The target is a plasmid stabilization system protein from Idiomarinaceae: MNTARTLVNYTHVSQVTLTILIRYMNQFIGEVEASAIARELVLATESKLANNPKQFPVCPELEMLGITDYRQVTYKKYKVLFRLDESKQEAHVMALMRQKQSAQQLLIDYVIKAPT

The binder starts as this nanobody: EVQLVESGGGTVQPGGSLRLSCEVSGTWDLIDIIGWDRQAPGKQRELVATIASSGRINYADSVKGRFAISRDKDKNTVYLEMNNLKPEDTAVYYCDVIGLLRTPDSPRHSWGQGTQVTVSS

Residues are numbered sequentially along each chain, not by an antibody scheme. The site combines a strand of the target, L7 to Y10, with helical surfaces from H12 to R23 and from E31 to V42. The nanobody's CDR1 lies against the first helical stretch and reaches R39, its CDR3 meets both stretches and the strand, and its framework residues R71 and K73 form salt bridges with target E31. The structures are computed, as is every effect, which reflects how a model rates the interface and involves no measurement. Each mutant is built on, and compared with, the best design so far, which we call the template. Substitutions are always in the nanobody.

We begin with T27Y+D105S. In CDR1, T27 only grazes target T19 and R23, while D105 in CDR3 makes no lasting contact. Predicted affinity rises, and this mutant becomes the template. Y27 lies against target H12 and Q15 and hydrogen-bonds to H12, and the binder's P104 now meets target N9. S105 stays clear of the target. The ring probably covers helix surface that threonine cannot reach, though we cannot separate its effect from the loss of charge at 105.

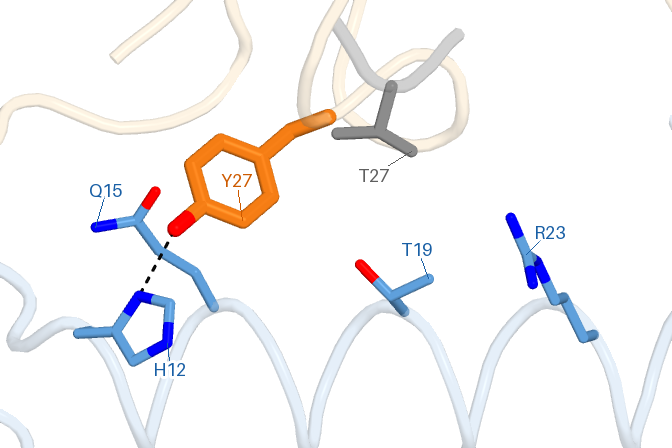
T27Y beside target H12, Q15, T19 and R23, with the old side chain gray, the new one orange and target residues blue. The close-ups each come from a single predicted structure, whose polar contacts are dashed; the text goes by what most predictions agree on, which may be fewer bonds.

Next comes D29E+D32Q, both in CDR1. D29 rests on target T19, I22 and R23 and forms a salt bridge with R23, while D32 forms one with target R39. The pair is predicted to destabilize the complex severely. The model cannot place the binder with confidence, so we have no new contacts to inspect. Glutamine gives up the charge facing R39 just as the acid facing R23 lengthens, but either change, or their combination, could be responsible.

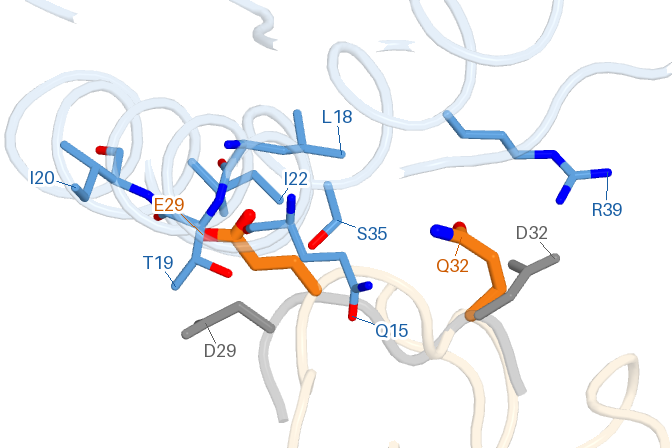
D29E+D32Q overlaid on the template's pose, near target T19, I22 and R39.

L100G+P104G puts two glycines into CDR3, where L100 leans on target R39 and P104 on target N9. Predicted affinity falls sharply, and no reliable pose emerges. Glycine has no side chain to bury and frees the backbone, so this mutant probably loses both packing and loop definition.

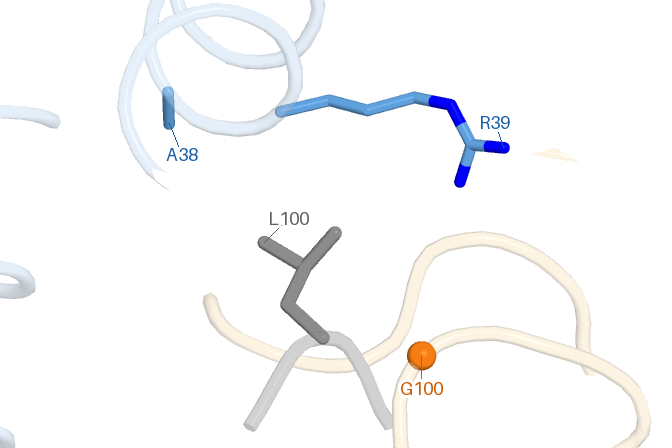
L100G overlaid on the template's pose, beside target A38 and R39.

Now consider D29E+P104A, which replaces the aspartate at target T19, I22 and R23 and the proline at target N9. This is expected to enhance affinity, and we carry both substitutions forward. E29 keeps the aspartate's partners, salt bridge included, while A104 just brushes target N9 and Y10. Y27 loses its hydrogen bond to target H12 but adds packing on V16 and T19, and the binder's R71 regains its bridge to target E31. The benefit may come from this resettling, and we cannot assign it to either substitution. Evidently glutamate can work at 29, and proline is not essential at 104.

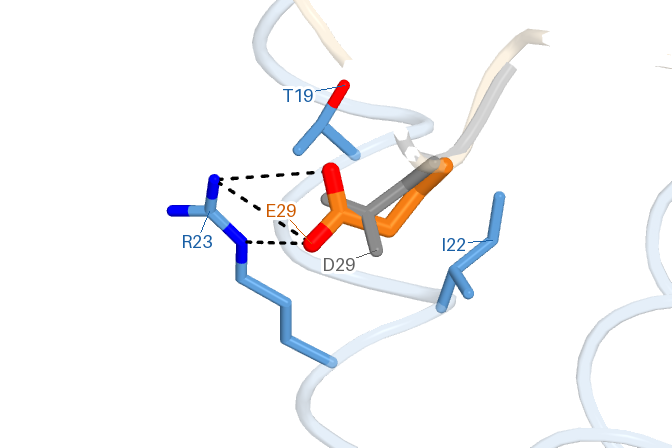
D29E with target T19, I22 and R23.

In Y27T+D32E, we exchange the tyrosine covering target H12, Q15, V16 and T19, and lengthen the acid paired with target R39. The mutant is expected to reduce affinity greatly. The binder shifts, and T27 holds no stable contact. E32 moves to target I22 and R23, forming a salt bridge with R23, while E29 loses its packing on T19, I22 and R23. The binder's L30 and I33 pick up contacts, apparently without making up the loss. Removing the ring may let CDR1 slide, or the longer acid may draw it out of position.

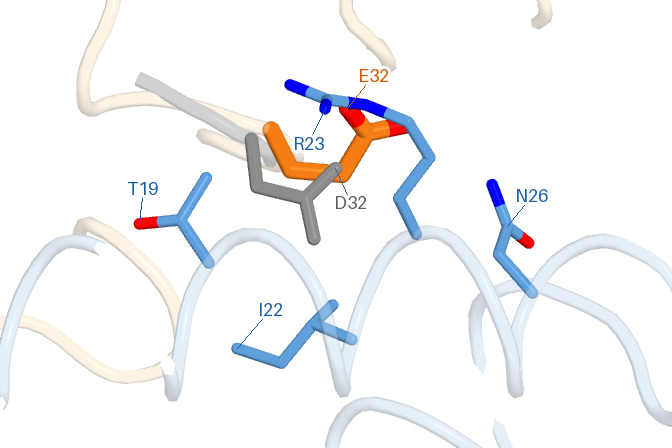
D32E near target T19, I22, R23 and N26, with the template overlaid on the mutant's pose.

L101A+R102K takes us back to CDR3. L101 sits among target Y10, Q15, L18 and V42, and the backbone of R102 hydrogen-bonds to that of target Y10. Here predicted affinity drops steeply, and the binder's placement becomes uncertain. Lysine keeps the positive charge and could in principle make the same backbone bond. That makes alanine the likelier culprit, since it would leave a largely hydrophobic pocket underfilled.

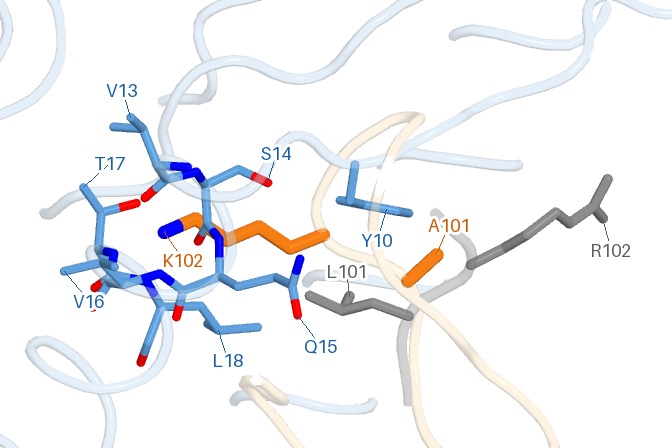
L101A+R102K overlaid on the template's pose, near target Y10, Q15 and L18.

E29D+I57T shortens the acid that lies on target T19 and I22 and pairs with R23. It also changes I57, a CDR2 residue with no regular target contact. A large destabilization of the complex is predicted, with no dependable pose. The contacts do not explain this, because aspartate made the same salt bridge in earlier templates. Its suitability may depend on the rest of the binder, or I57 may support the nanobody's own structure.

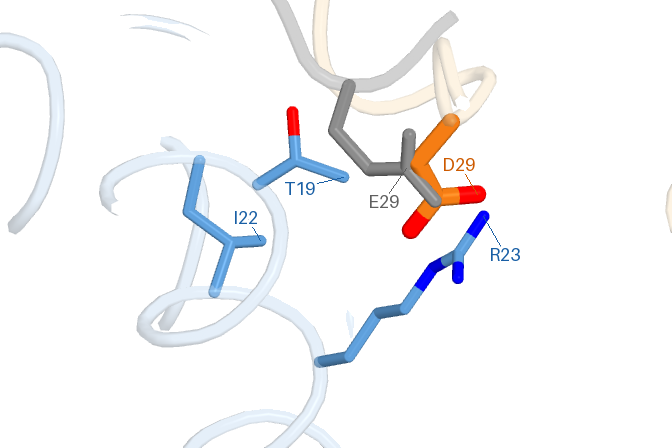
E29D with target T19, I22 and R23.

With D32Q+I33R, we neutralize the partner of target R39 and replace its CDR1 neighbor I33, which does not steadily touch the target. The combination is predicted to stabilize the complex, so it is our new template. Q32 only skims R39, and R33 finds no lasting partner, leaving the gain unexplained by contacts. We do learn that the salt bridge to R39 is dispensable here. Recall that E29 and Q32 together fared badly when the binder still had I33 and P104: their effect depends on their surroundings.

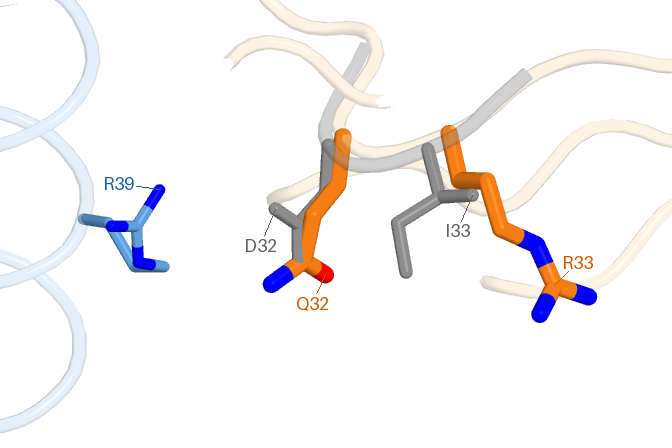
D32Q+I33R with target R39.

E29T+L101F alters both loops. E29 spans target T19, I22 and R23, and L101 occupies the pocket formed by target Y10, Q15, L18 and V42. We see a large fall in predicted affinity and no trustworthy pose. Threonine cannot form the salt bridge to R23, and phenylalanine, though hydrophobic, may be too broad and rigid for a space that suits leucine.

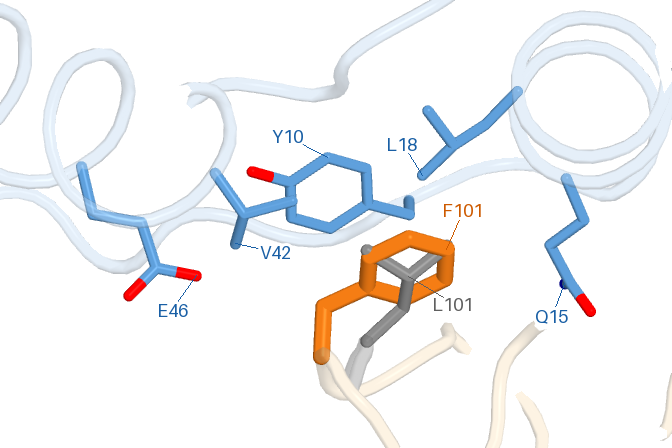
L101F among target Y10, Q15, L18, V42 and E46.

Y27A+L30D stays within CDR1, where Y27 now rests on target V16 and T19, and L30 on target Q15 and L18. These changes are expected to reduce affinity substantially, and the model settles on no convincing arrangement. Alanine removes the ring, while aspartate would put a charge against target L18. Both plausibly weaken the nonpolar contact along this helix.

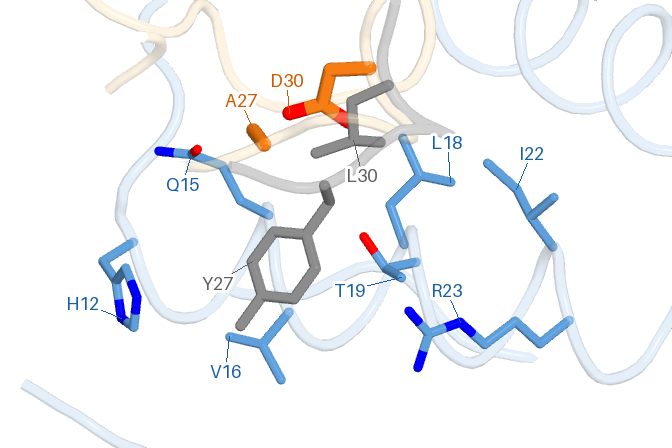
Y27A+L30D overlaid on the template's pose, near target Q15, V16, L18 and T19.

L30P+L100K replaces two leucines, L30 against target Q15 and L18, and L100 against target A38, R39 and V42. The complex is predicted to be far less stable. The binder adopts a different pose, in which P30 has no persistent contact and K100 merely brushes target Q15. Proline may distort CDR1, and in the original pose lysine would bring a positive charge to a nonpolar patch beside target R39.

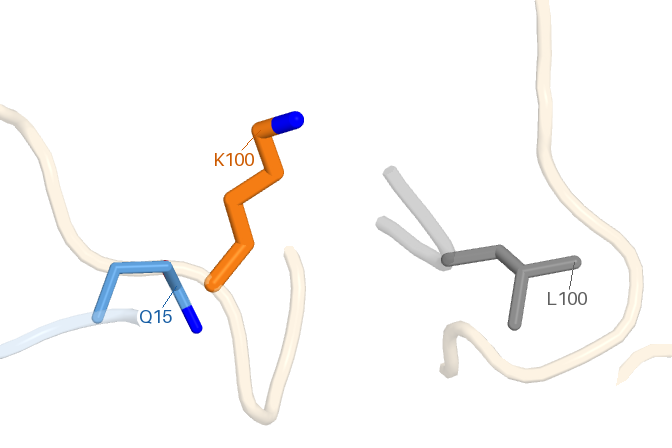
L100K near target Q15, with the template overlaid on the mutant's pose.

In L101W+R102V, the pocket leucine becomes a tryptophan. The other residue replaced, R102, lies on target L7 and hydrogen-bonds to N9, in addition to its backbone bond with Y10. Predicted affinity declines markedly, with no well-defined pose. Tryptophan may overfill the pocket, and valine lacks both the reach and the polar tip that arginine offers the strand.

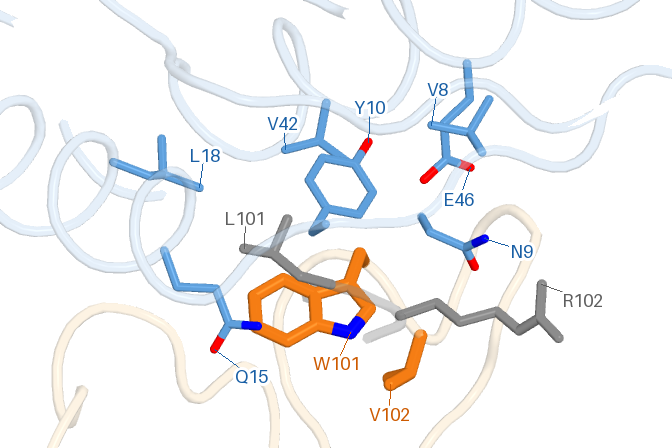
L101W+R102V near target N9, Y10, Q15, L18 and V42.

Y27R+S53R introduces two arginines, one for the tyrosine on target V16 and T19, and one for a CDR2 serine that lightly touches target V32 and S35. This mutant is predicted to destabilize the complex strongly, and its placement is unresolved. Arginine is a doubtful stand-in for a flat ring against valine, and at 53 it may be too large. Extra positive charge may also be unwelcome near target R23 and R39.

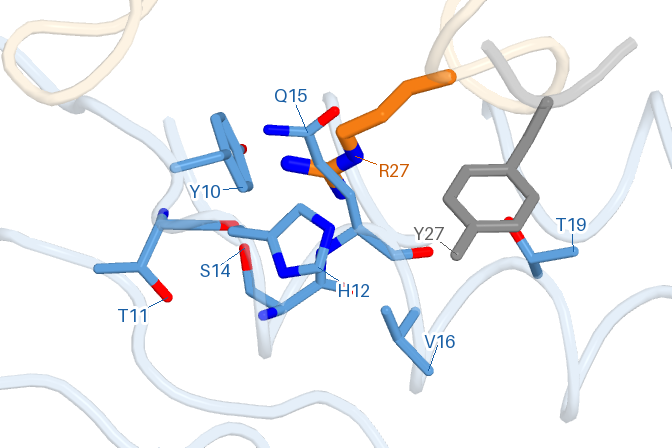
Y27R overlaid on the template's pose, near target H12, Q15, V16 and T19.

Y27V+R102L puts aliphatic side chains in place of that same tyrosine and the arginine along target L7, N9 and Y10. Affinity is expected to be much lower, and no credible pose appears. Hydrophobicity alone seems insufficient: valine has less reach than tyrosine, and leucine's side chain cannot hydrogen-bond.

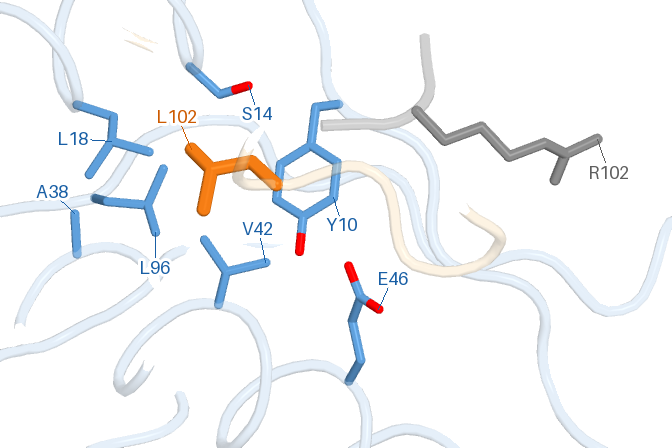
R102L overlaid on the template's pose, with target Y10, L18, A38 and V42.

L101E+R102Q makes the pocket leucine acidic and the strand-facing arginine neutral. Predicted affinity falls a long way, and the model cannot position the binder reliably. Burying glutamate beside target L18 and V42 is probably costly, whatever hydrogen bonding glutamine might retain.

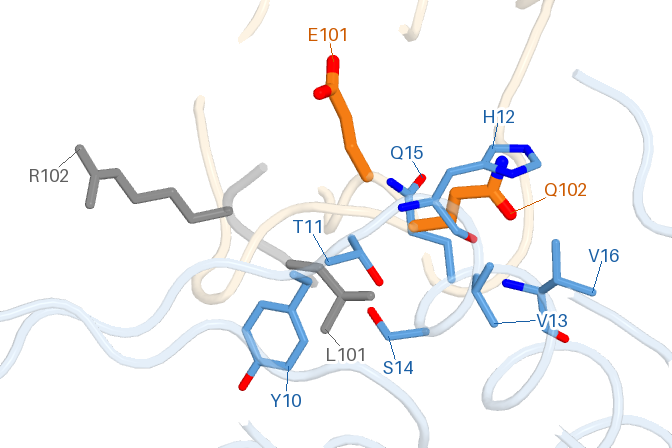
L101E+R102Q overlaid on the template's pose, near target Y10, H12 and Q15.

E29L+R102L replaces the partner of target R23 and the partner of target L7, N9 and Y10 with leucines. The pair is expected to reduce affinity heavily, again without a dependable pose. Leucine could offer packing at both places, but its side chain supplies neither a salt bridge nor a hydrogen bond, which may explain the loss.

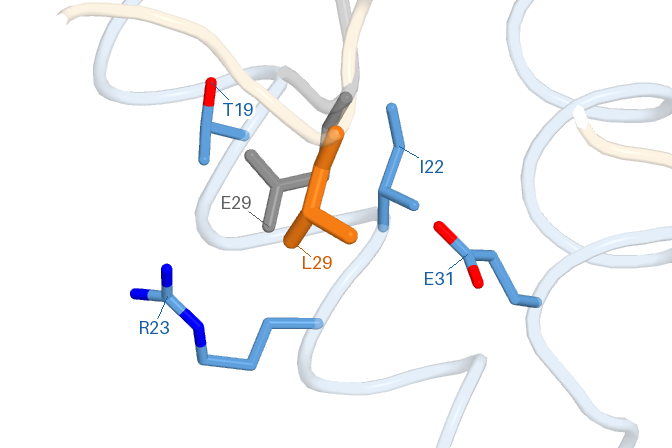
E29L with target T19, I22, R23 and E31.

The best design is therefore the template carrying T27Y+D29E+D32Q+I33R+P104A+D105S: EVQLVESGGGTVQPGGSLRLSCEVSGYWELIQRIGWDRQAPGKQRELVATIASSGRINYADSVKGRFAISRDKDKNTVYLEMNNLKPEDTAVYYCDVIGLLRTASSPRHSWGQGTQVTVSS

Its predicted affinity is far above that of the starting nanobody, although the modelled interface is only moderately confident.

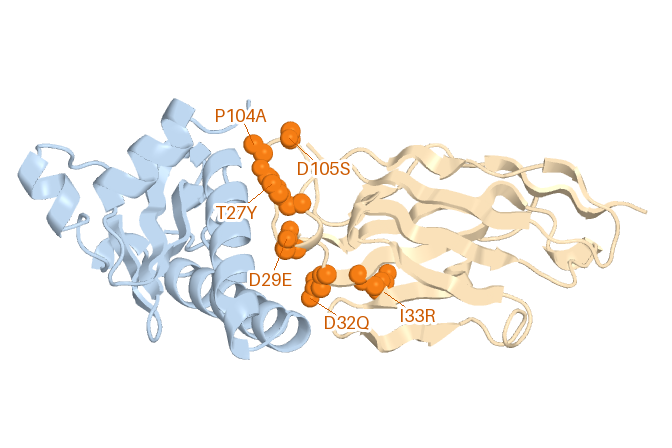
The final complex, with the target pale blue, the binder pale orange and the side chains that differ from the start as orange spheres.

So what does this target want? Because substitutions always come in pairs, our preferences for single positions remain inferences. In CDR1, the predictions favor a tyrosine at 27 over target V16 and T19, an acid at 29 facing R23, with glutamate preferred in this background, and a leucine at 30 against Q15 and L18. In CDR3, they favor leucine at 100 on target A38, R39 and V42, leucine at 101 in the pocket of Y10, Q15, L18 and V42, and arginine at 102 along the strand, with its backbone bonded to Y10. Framework R71 and K73 pair with target E31, though neither is varied here.

Binder positions 32, 33, 104 and 105 accept change in the right combinations. The predictions argue against shrinking the ring at 27, removing the acid at 29, putting charge, glycine or proline in place of the contacting leucines, making 101 smaller or bulkier, and replacing the arginine at 102.